Interviewer: The target is a DUF427 domain-containing protein from an unclassified Marinomonas.

Target sequence: MLKKAPGFIDNPLHKIVITPSNTTAKVSYEGHVIAMSSHLLILDEAGLSKVVYIPVKDIKMSLLAENQHKTYCPYKGHASYWSLMLEKKTIENLAWGYKSPFLECESLINHLAFYQNKVEIELIG

Starting nanobody sequence: QVQLVETGGGLVQPGGSLRLSCAASGFTFSKNAMGWARQVPGKGLEWVSYIWIDGKASYQDSVKGRFTISRDNAKSTVYLQMNSLKPEDTAVYYCATERGTSDPSDYSRSWGQGTQVTVSS

Computed backbone of the complex, before any changes:
Amino acid sequence: MLKKAPGFIDNPLHKIVITPSNTTAKVSYEGHVIAMSSHLLILDEAGLSKVVYIPVKDIKMSLLAENQHKTYCPYKGHASYWSLMLEKKTIENLAWGYKSPFLECESLINHLAFYQNKVEIELIG
Amino acid sequence: QVQLVETGGGLVQPGGSLRLSCAASGFTFSKNAMGWARQVPGKGLEWVSYIWIDGKASYQDSVKGRFTISRDNAKSTVYLQMNSLKPEDTAVYYCATERGTSDPSDYSRSWGQGTQVTVSS
Repeated sequence: MLKKAPGFIDNPLHKIVITPSNTTAKVSYEGHVIAMSSHLLILDEAGLSKVVYIPVKDIKMSLLAENQHKTYCPYKGHASYWSLMLEKKTIENLAWGYKSPFLECESLINHLAFYQNKVEIELIG
Repeated sequence: QVQLVETGGGLVQPGGSLRLSCAASGFTFSKNAMGWARQVPGKGLEWVSYIWIDGKASYQDSVKGRFTISRDNAKSTVYLQMNSLKPEDTAVYYCATERGTSDPSDYSRSWGQGTQVTVSS
């Protein structure tokens, strides 16, 4: 059972909207395709930059390795992090996800997002 | 180091107005949401108003129509215009910012030292 976010209890004026989108996203790094999906979640926090979340089933997880890095958001939960593992290099912590998000962000389960400054994210309409 | 310094508090009669200011430093002001919370004597802290980077604002129901939050990115300052003040608005008002919400990093929240608003009746 997922818990209510303590952040929204403490600050009910904060807003997060998560909306499904059929836009196609392609995530790549130096020509390596990491993910491609038309089943996106778009996270919008009241006029901040929107964040694209991609279902794990549409991500080439064999290229990724989870590490021990964690962060906490009182609205979303504890984030886990993944690194890209290429033959001769590792790109650290380029993706994150919430394995047990707070209830208000429950739809983020089994989705990852990617840092725009570490990968190329192309949206194909 | 994040610093938030509130000014503009004071004593005012019911029905009066005050404008609070919060000067911010130590972070990229224009990339962060700003808010005001208040501590009523003997009660917990409650959020009053919040303004995002695109200028959209939210208000607690008890202050809607009376309070207006605004920001000036050039001065790294957030304001709270408080009109039609009531005795129940008497509180210490704190400026705040939240970081690490949209682009995931460690979440943090920073507070100012507070400014007293007293509405005498």

All structures and binding changes here are computed predictions, not laboratory measurements.

With each chain numbered sequentially, the first design is S58→A/D106→E. The binder's S58, in CDR2, rests on target L13, and D106, in CDR3, grazes target T71 and Y72. What happens?

Designer: Predicted binding is about the same, so the starting nanobody remains the reference, the design that mutations are made on and compared with. A58 still meets target L13, and E106 only brushes target K70 and T71.

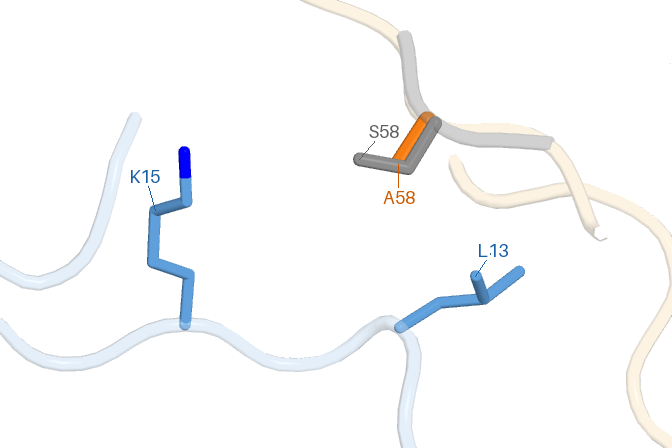
S58→A near target L13 and K15, with the old side chain gray, the new one orange and target residues blue. Only one of the repeated predictions is pictured each time, with dashes for its possible hydrogen bonds; a bond that most other predictions lack is treated as absent in the text.

Interviewer: What about Y50→E/T101→H/S102→Y? Binder Y50 leans on target L13. T101 touches target H14 and Y75, S102 touches target L48, and their backbones hydrogen-bond to target K76 and E45 respectively.

Designer: The set is predicted to diminish binding. No reliable complex emerges, so there are no new contacts to explain it.

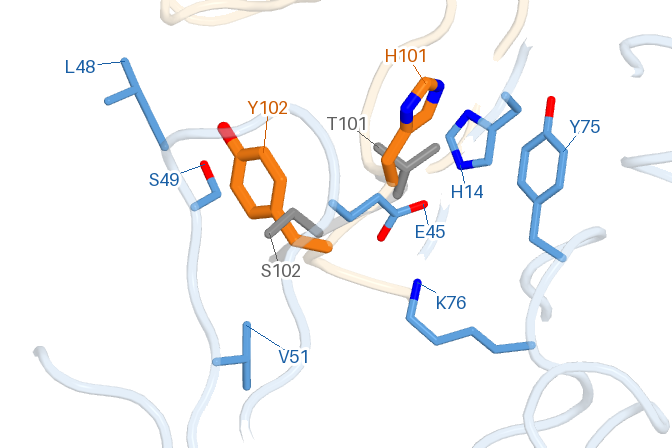
T101→H/S102→Y among target H14, E45, L48, Y75 and K76.

Interviewer: And T101→I alone, replacing the CDR3 threonine that lies against target H14 and Y75?

Designer: It is computed to be neutral, and the reference stands. I101 keeps target Y75 and the backbone bond to target K76, but trades target H14 for L48. That exchange may simply break even.

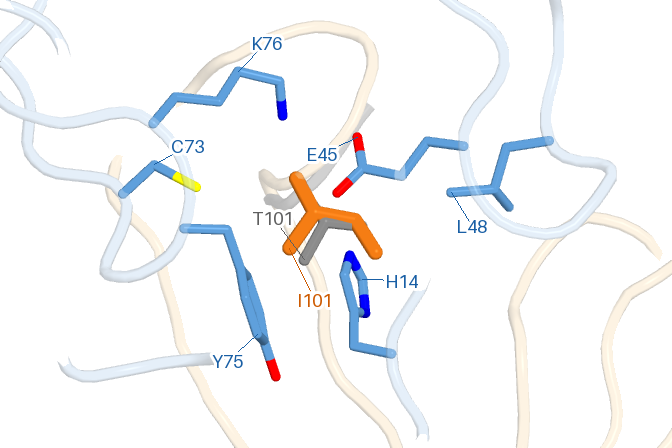
T101→I beside target H14, L48, Y75 and K76.

Interviewer: In CDR3, P104 nestles against target W96 and Y115, with backbone hydrogen bonds to target Y81 and Y115. How does P104→Y fare?

Designer: Tyrosine is computed to be unfavorable, and the nanobody's placement becomes uncertain. Proline's compact ring probably suits these aromatic neighbors while holding the loop in shape.

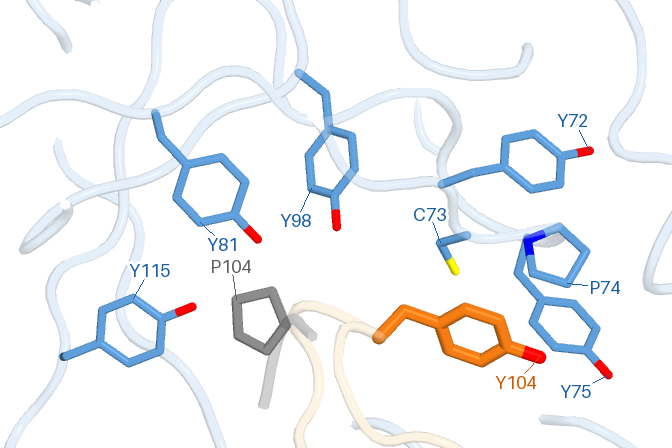
P104→Y with target Y72, Y81, Y98 and Y115.

Interviewer: What does P104→W do at that same spot by target W96 and Y115?

Designer: It too is predicted to diminish binding, with no dependable structure. Tryptophan offers a broad surface for stacking, but that apparently cannot replace proline's fit or rigidity.

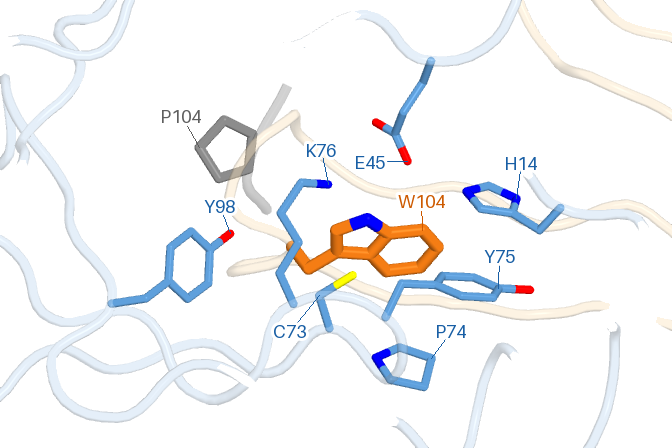
P104→W laid onto the earlier pose, with target P74, Y75 and Y98.

Interviewer: Next is W52→A/Y107→F. In CDR2, W52 covers target L13, H14 and A46. In CDR3, Y107 touches target P74 and shares a backbone hydrogen bond with target Y72.

Designer: This pair is predicted to boost binding and becomes the reference. A52 touches target G47, while F107 lies against target P74 and Y75. The bond to target Y72 goes, as does a salt bridge between binder R109 and target D10. Shedding bulk or a hydroxyl may let the loops settle better, but neither mutation can be credited alone.

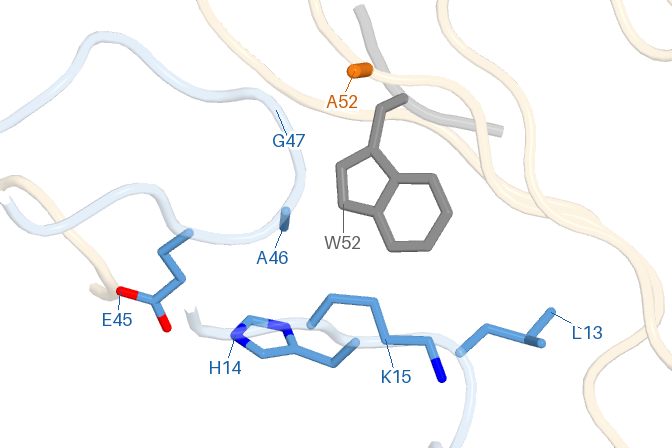
W52→A near target L13, H14, A46 and G47.

Interviewer: From there, T101→I/S105→P/F107→Y? Binder T101 still meets target H14 and Y75, S105 skims target T71, Y72 and Y81, and F107 contacts target P74 and Y75.

Designer: That is computed to be unfavorable. I101 touches target H14, E45 and L48, but both it and Y107 lose target Y75, and P105 stays peripheral. Hydrogen bonds from binder E98 to target H14 and from the S102 backbone to target E45 also vanish, suggesting that CDR3 shifts.

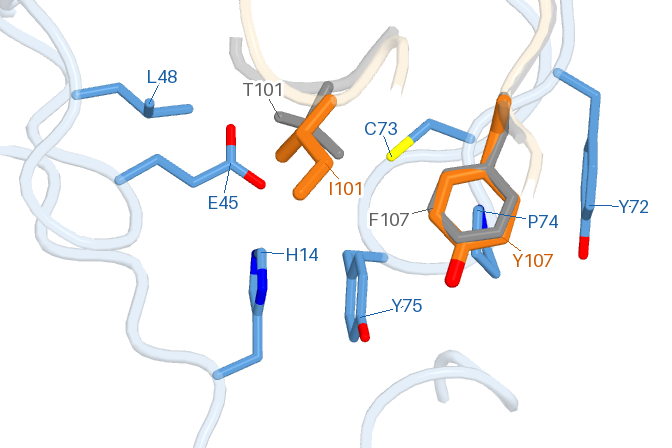
T101→I/F107→Y with target H14, E45, L48, P74 and Y75.

Interviewer: How about S58→L/S102→D/S105→P? Binder S58 and S105 make only glancing contact, while S102 hydrogen-bonds to target E45 through both backbone and side chain.

Designer: Together they are predicted to diminish binding sharply, leaving no trustworthy arrangement. Aspartate would put a negative charge beside the target's glutamate, a plausible cause, although the other mutations may contribute.

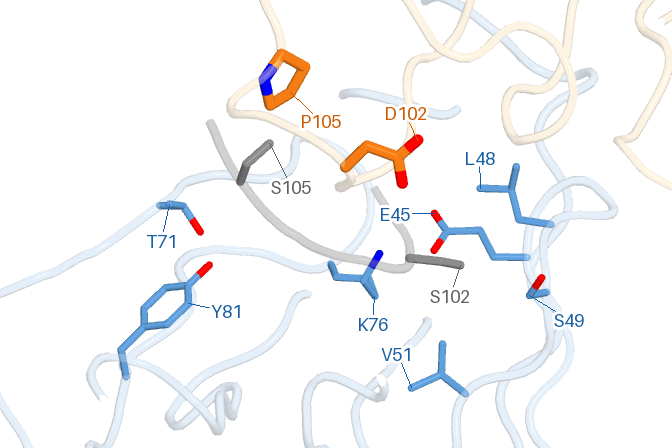
S102→D/S105→P laid onto the earlier pose, with target E45, L48, T71 and Y81.

Interviewer: In CDR2, I53 touches target L48 and has a backbone hydrogen bond to target G47. What does I53→P do?

Designer: Predicted binding hardly changes, so the reference stays. P53 keeps target L48 but loses the bond to G47, which suggests that bond is dispensable.

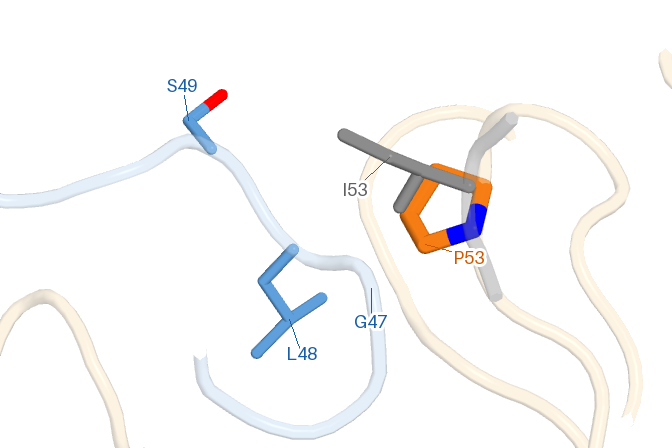
I53→P beside target G47, L48 and S49.

Interviewer: And Y50→N/I53→P/D103→T? Binder Y50 now touches target L13 and A46, I53 meets target G47 and L48, and D103, in CDR3, rests on target Y115.

Designer: The combination is computed to be favorable, and all three mutations enter the reference. N50 keeps target L13, P53 keeps L48 and T103 keeps Y115, while binder E98 loses its bond to target H14. These contacts don't explain the gain. Since proline alone is neutral, less bulk at 50 or the lost charge at 103 may matter.

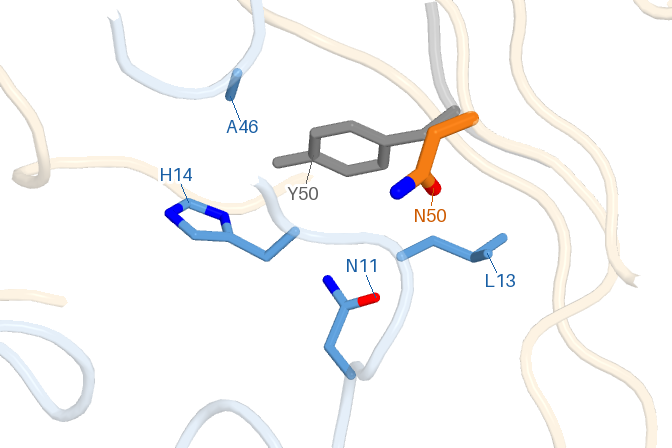
Y50→N near target N11, L13, H14 and A46.

Interviewer: Then comes P53→L/T103→H/F107→L, at residues touching target L48, Y115 and P74 respectively.

Designer: It is computed to be strongly unfavorable, and no clear binding mode appears. Histidine may crowd the loop, or leucine may cover the target's proline less well than an aromatic ring, but the effects can't be separated.

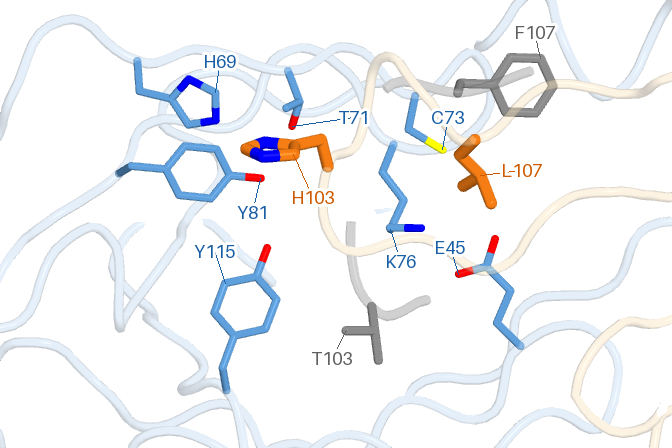
T103→H/F107→L laid onto the earlier pose, with target T71, Y81 and Y115.

Interviewer: What about T101→L? The threonine still sits against target H14 and Y75, its backbone bonded to target K76.

Designer: Leucine is predicted to boost binding and joins the reference. L101 reaches target H14, E45, L48 and Y75 at once, although the K76 bond goes and binder S102 lies less snugly against target E45. Isoleucine is similarly hydrophobic yet neutral in the starting nanobody, so leucine's branching farther from the backbone may fit better. The intervening mutations could also matter.

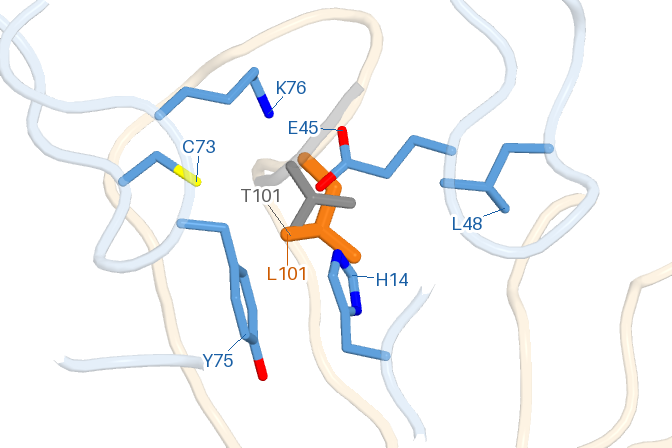
T101→L among target H14, E45, L48 and Y75.

Interviewer: Now S58→R/D106→N. Binder S58 only brushes target L13, and D106 grazes target K70 and T71.

Designer: The pair is predicted to diminish binding greatly, without a credible complex. Such faint contacts don't explain it. Both mutations make the binder more positive, which might be unwelcome near target K15 and K70.

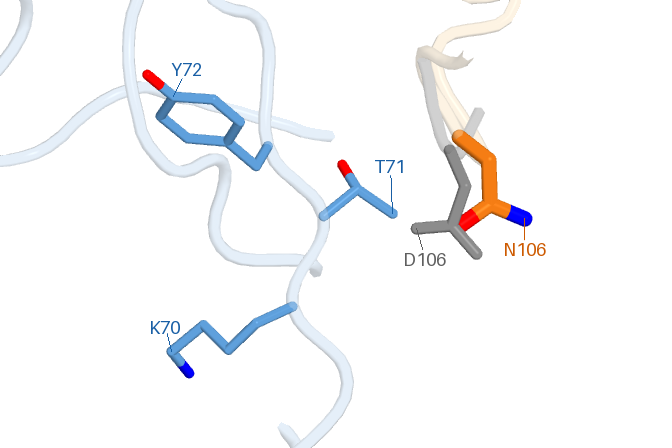
D106→N beside target K70, T71 and Y72.

Interviewer: How does K31→W/S58→D/T103→W do? K31, in CDR1, lightly touches target L48, S58 skims target L13, and T103 leans on target Y115.

Designer: It is computed to be highly unfavorable, with the binding geometry unresolved. The tryptophans may be too large, or aspartate may sit poorly by the target's leucine.

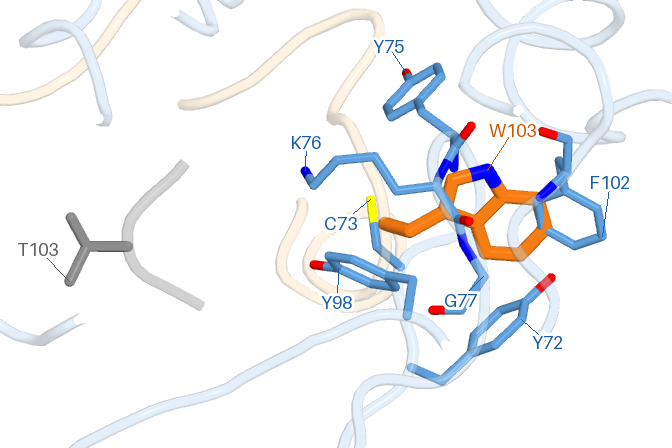
T103→W laid onto the earlier pose, with target Y72, Y75, K76 and Y98.

Interviewer: And N50→Y/E98→I/L101→I? Binder N50 touches target L13. E98, in CDR3, hydrogen-bonds to target N11 and Y75, and L101 spans target H14, E45, L48 and Y75.

Designer: These are predicted to diminish binding severely, and the new contacts can't be read reliably. Isoleucine cannot make glutamate's side-chain hydrogen bonds, a likely cost, but the design also removes two residues from earlier gains.

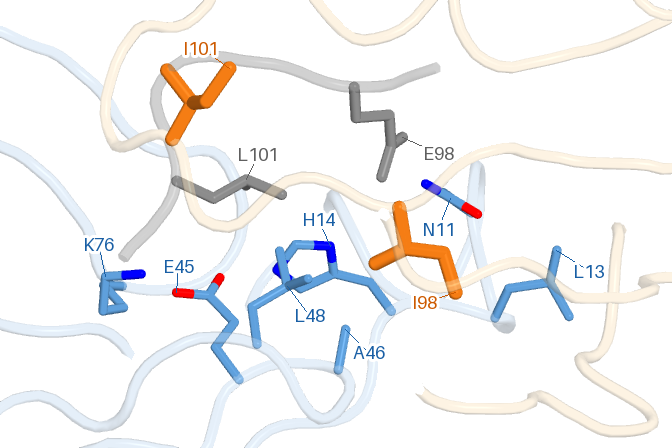
E98→I/L101→I with target N11, H14, E45 and L48.

Interviewer: What of A52→Y/P104→L? Binder A52 just reaches target A46 and G47, while P104 rests on target W96 and bonds through its backbone to target Y115.

Designer: That design is computed to be very unfavorable and has no settled position on the target. This fits the other proline replacements, though renewed bulk at 52 could add to the loss.

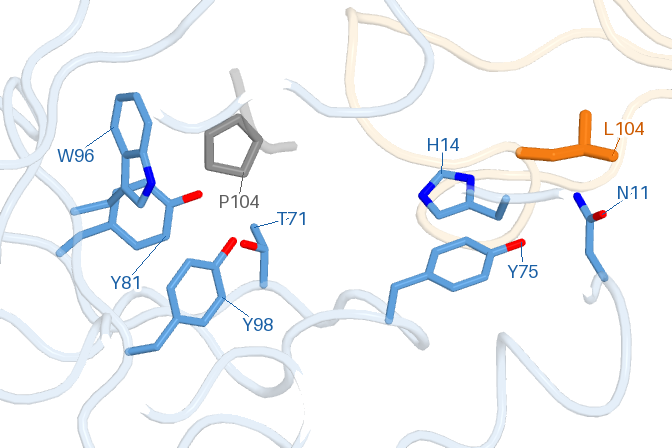
P104→L laid onto the earlier pose, with target Y81, W96 and Y98.

Interviewer: Consider E98→Q/R109→Y. Binder E98 bonds to target N11 and Y75, and R109, also in CDR3, only grazes target D10 and Y75.

Designer: The mutations are predicted to diminish binding steeply, with no convincing complex. Glutamine keeps the size but drops the charge and swaps an acceptor for a donor, which may upset those bonds. The tyrosine could also be responsible.

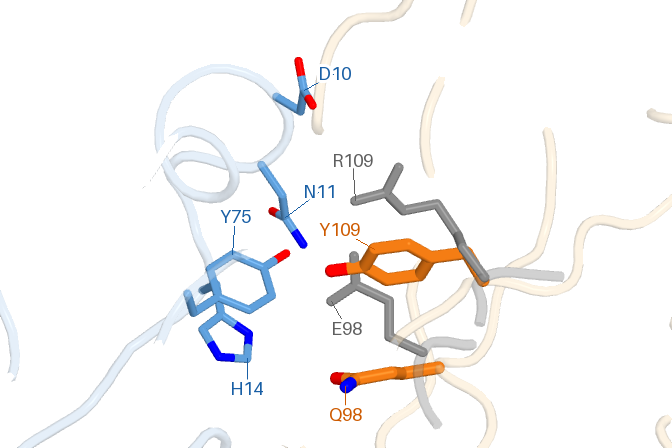
E98→Q/R109→Y laid onto the earlier pose, with target D10, N11, H14 and Y75.

Interviewer: And P104→I alone, where the proline meets target W96 and Y115?

Designer: Isoleucine is computed to be strongly unfavorable, and its placement is uncertain. Since an aliphatic side chain fares poorly like the aromatic ones, proline's shape and backbone constraint probably matter more than hydrophobicity.

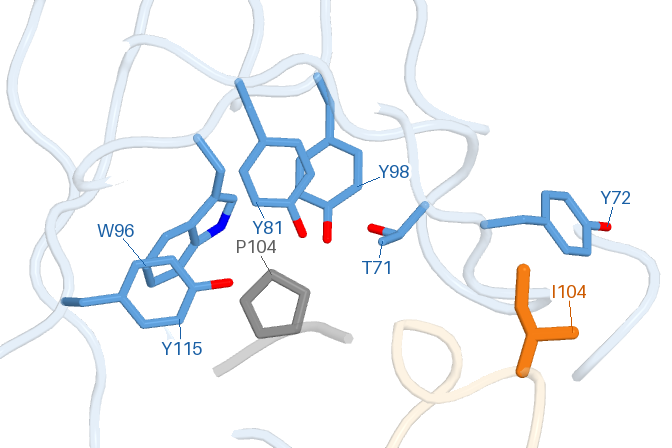
P104→I laid onto the earlier pose, with target Y81, W96 and Y115.

Interviewer: Which design is best overall?

Designer: The one carrying Y50→N/W52→A/I53→P/T101→L/D103→T/Y107→F. That set is predicted to boost binding greatly over the start, with a confidently modelled interface.

Its sequence is: QVQLVETGGGLVQPGGSLRLSCAASGFTFSKNAMGWARQVPGKGLEWVSNIAPDGKASYQDSVKGRFTISRDNAKSTVYLQMNSLKPEDTAVYYCATERGLSTPSDFSRSWGQGTQVTVSS

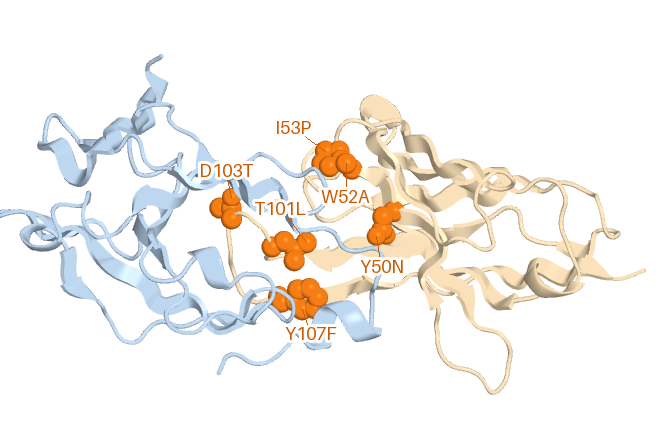
The whole final complex, with the target pale blue, the binder pale orange and side chains that differ from the start as orange spheres.

Interviewer: So what does this target want from a binder?

Designer: The predictions favor an interface carried mainly by CDR3. Single mutations support leucine at 101, spanning target H14, E45, L48 and Y75, and proline at 104, against target W96. Combined mutations suggest glutamate at 98 to bond with target N11 and Y75, a small hydrogen-bonding serine at 102 for target E45, a compact, neutral threonine at 103 by target Y115, and phenylalanine at 107 on target P74.

Outside that loop, the unchanged framework W47 lies against target N11 and L13 and bonds to the backbone of target D10. The favored CDR2 is compact, with N50 on target L13, alanine at 52 and P53 on target L48.

Most clearly, the predictions argue against replacing binder P104. More tentatively, they disfavor losing the glutamate at 98, placing an acid or large ring at 102, adding bulk at 52 or 103, and making positions 58 and 106 more positive.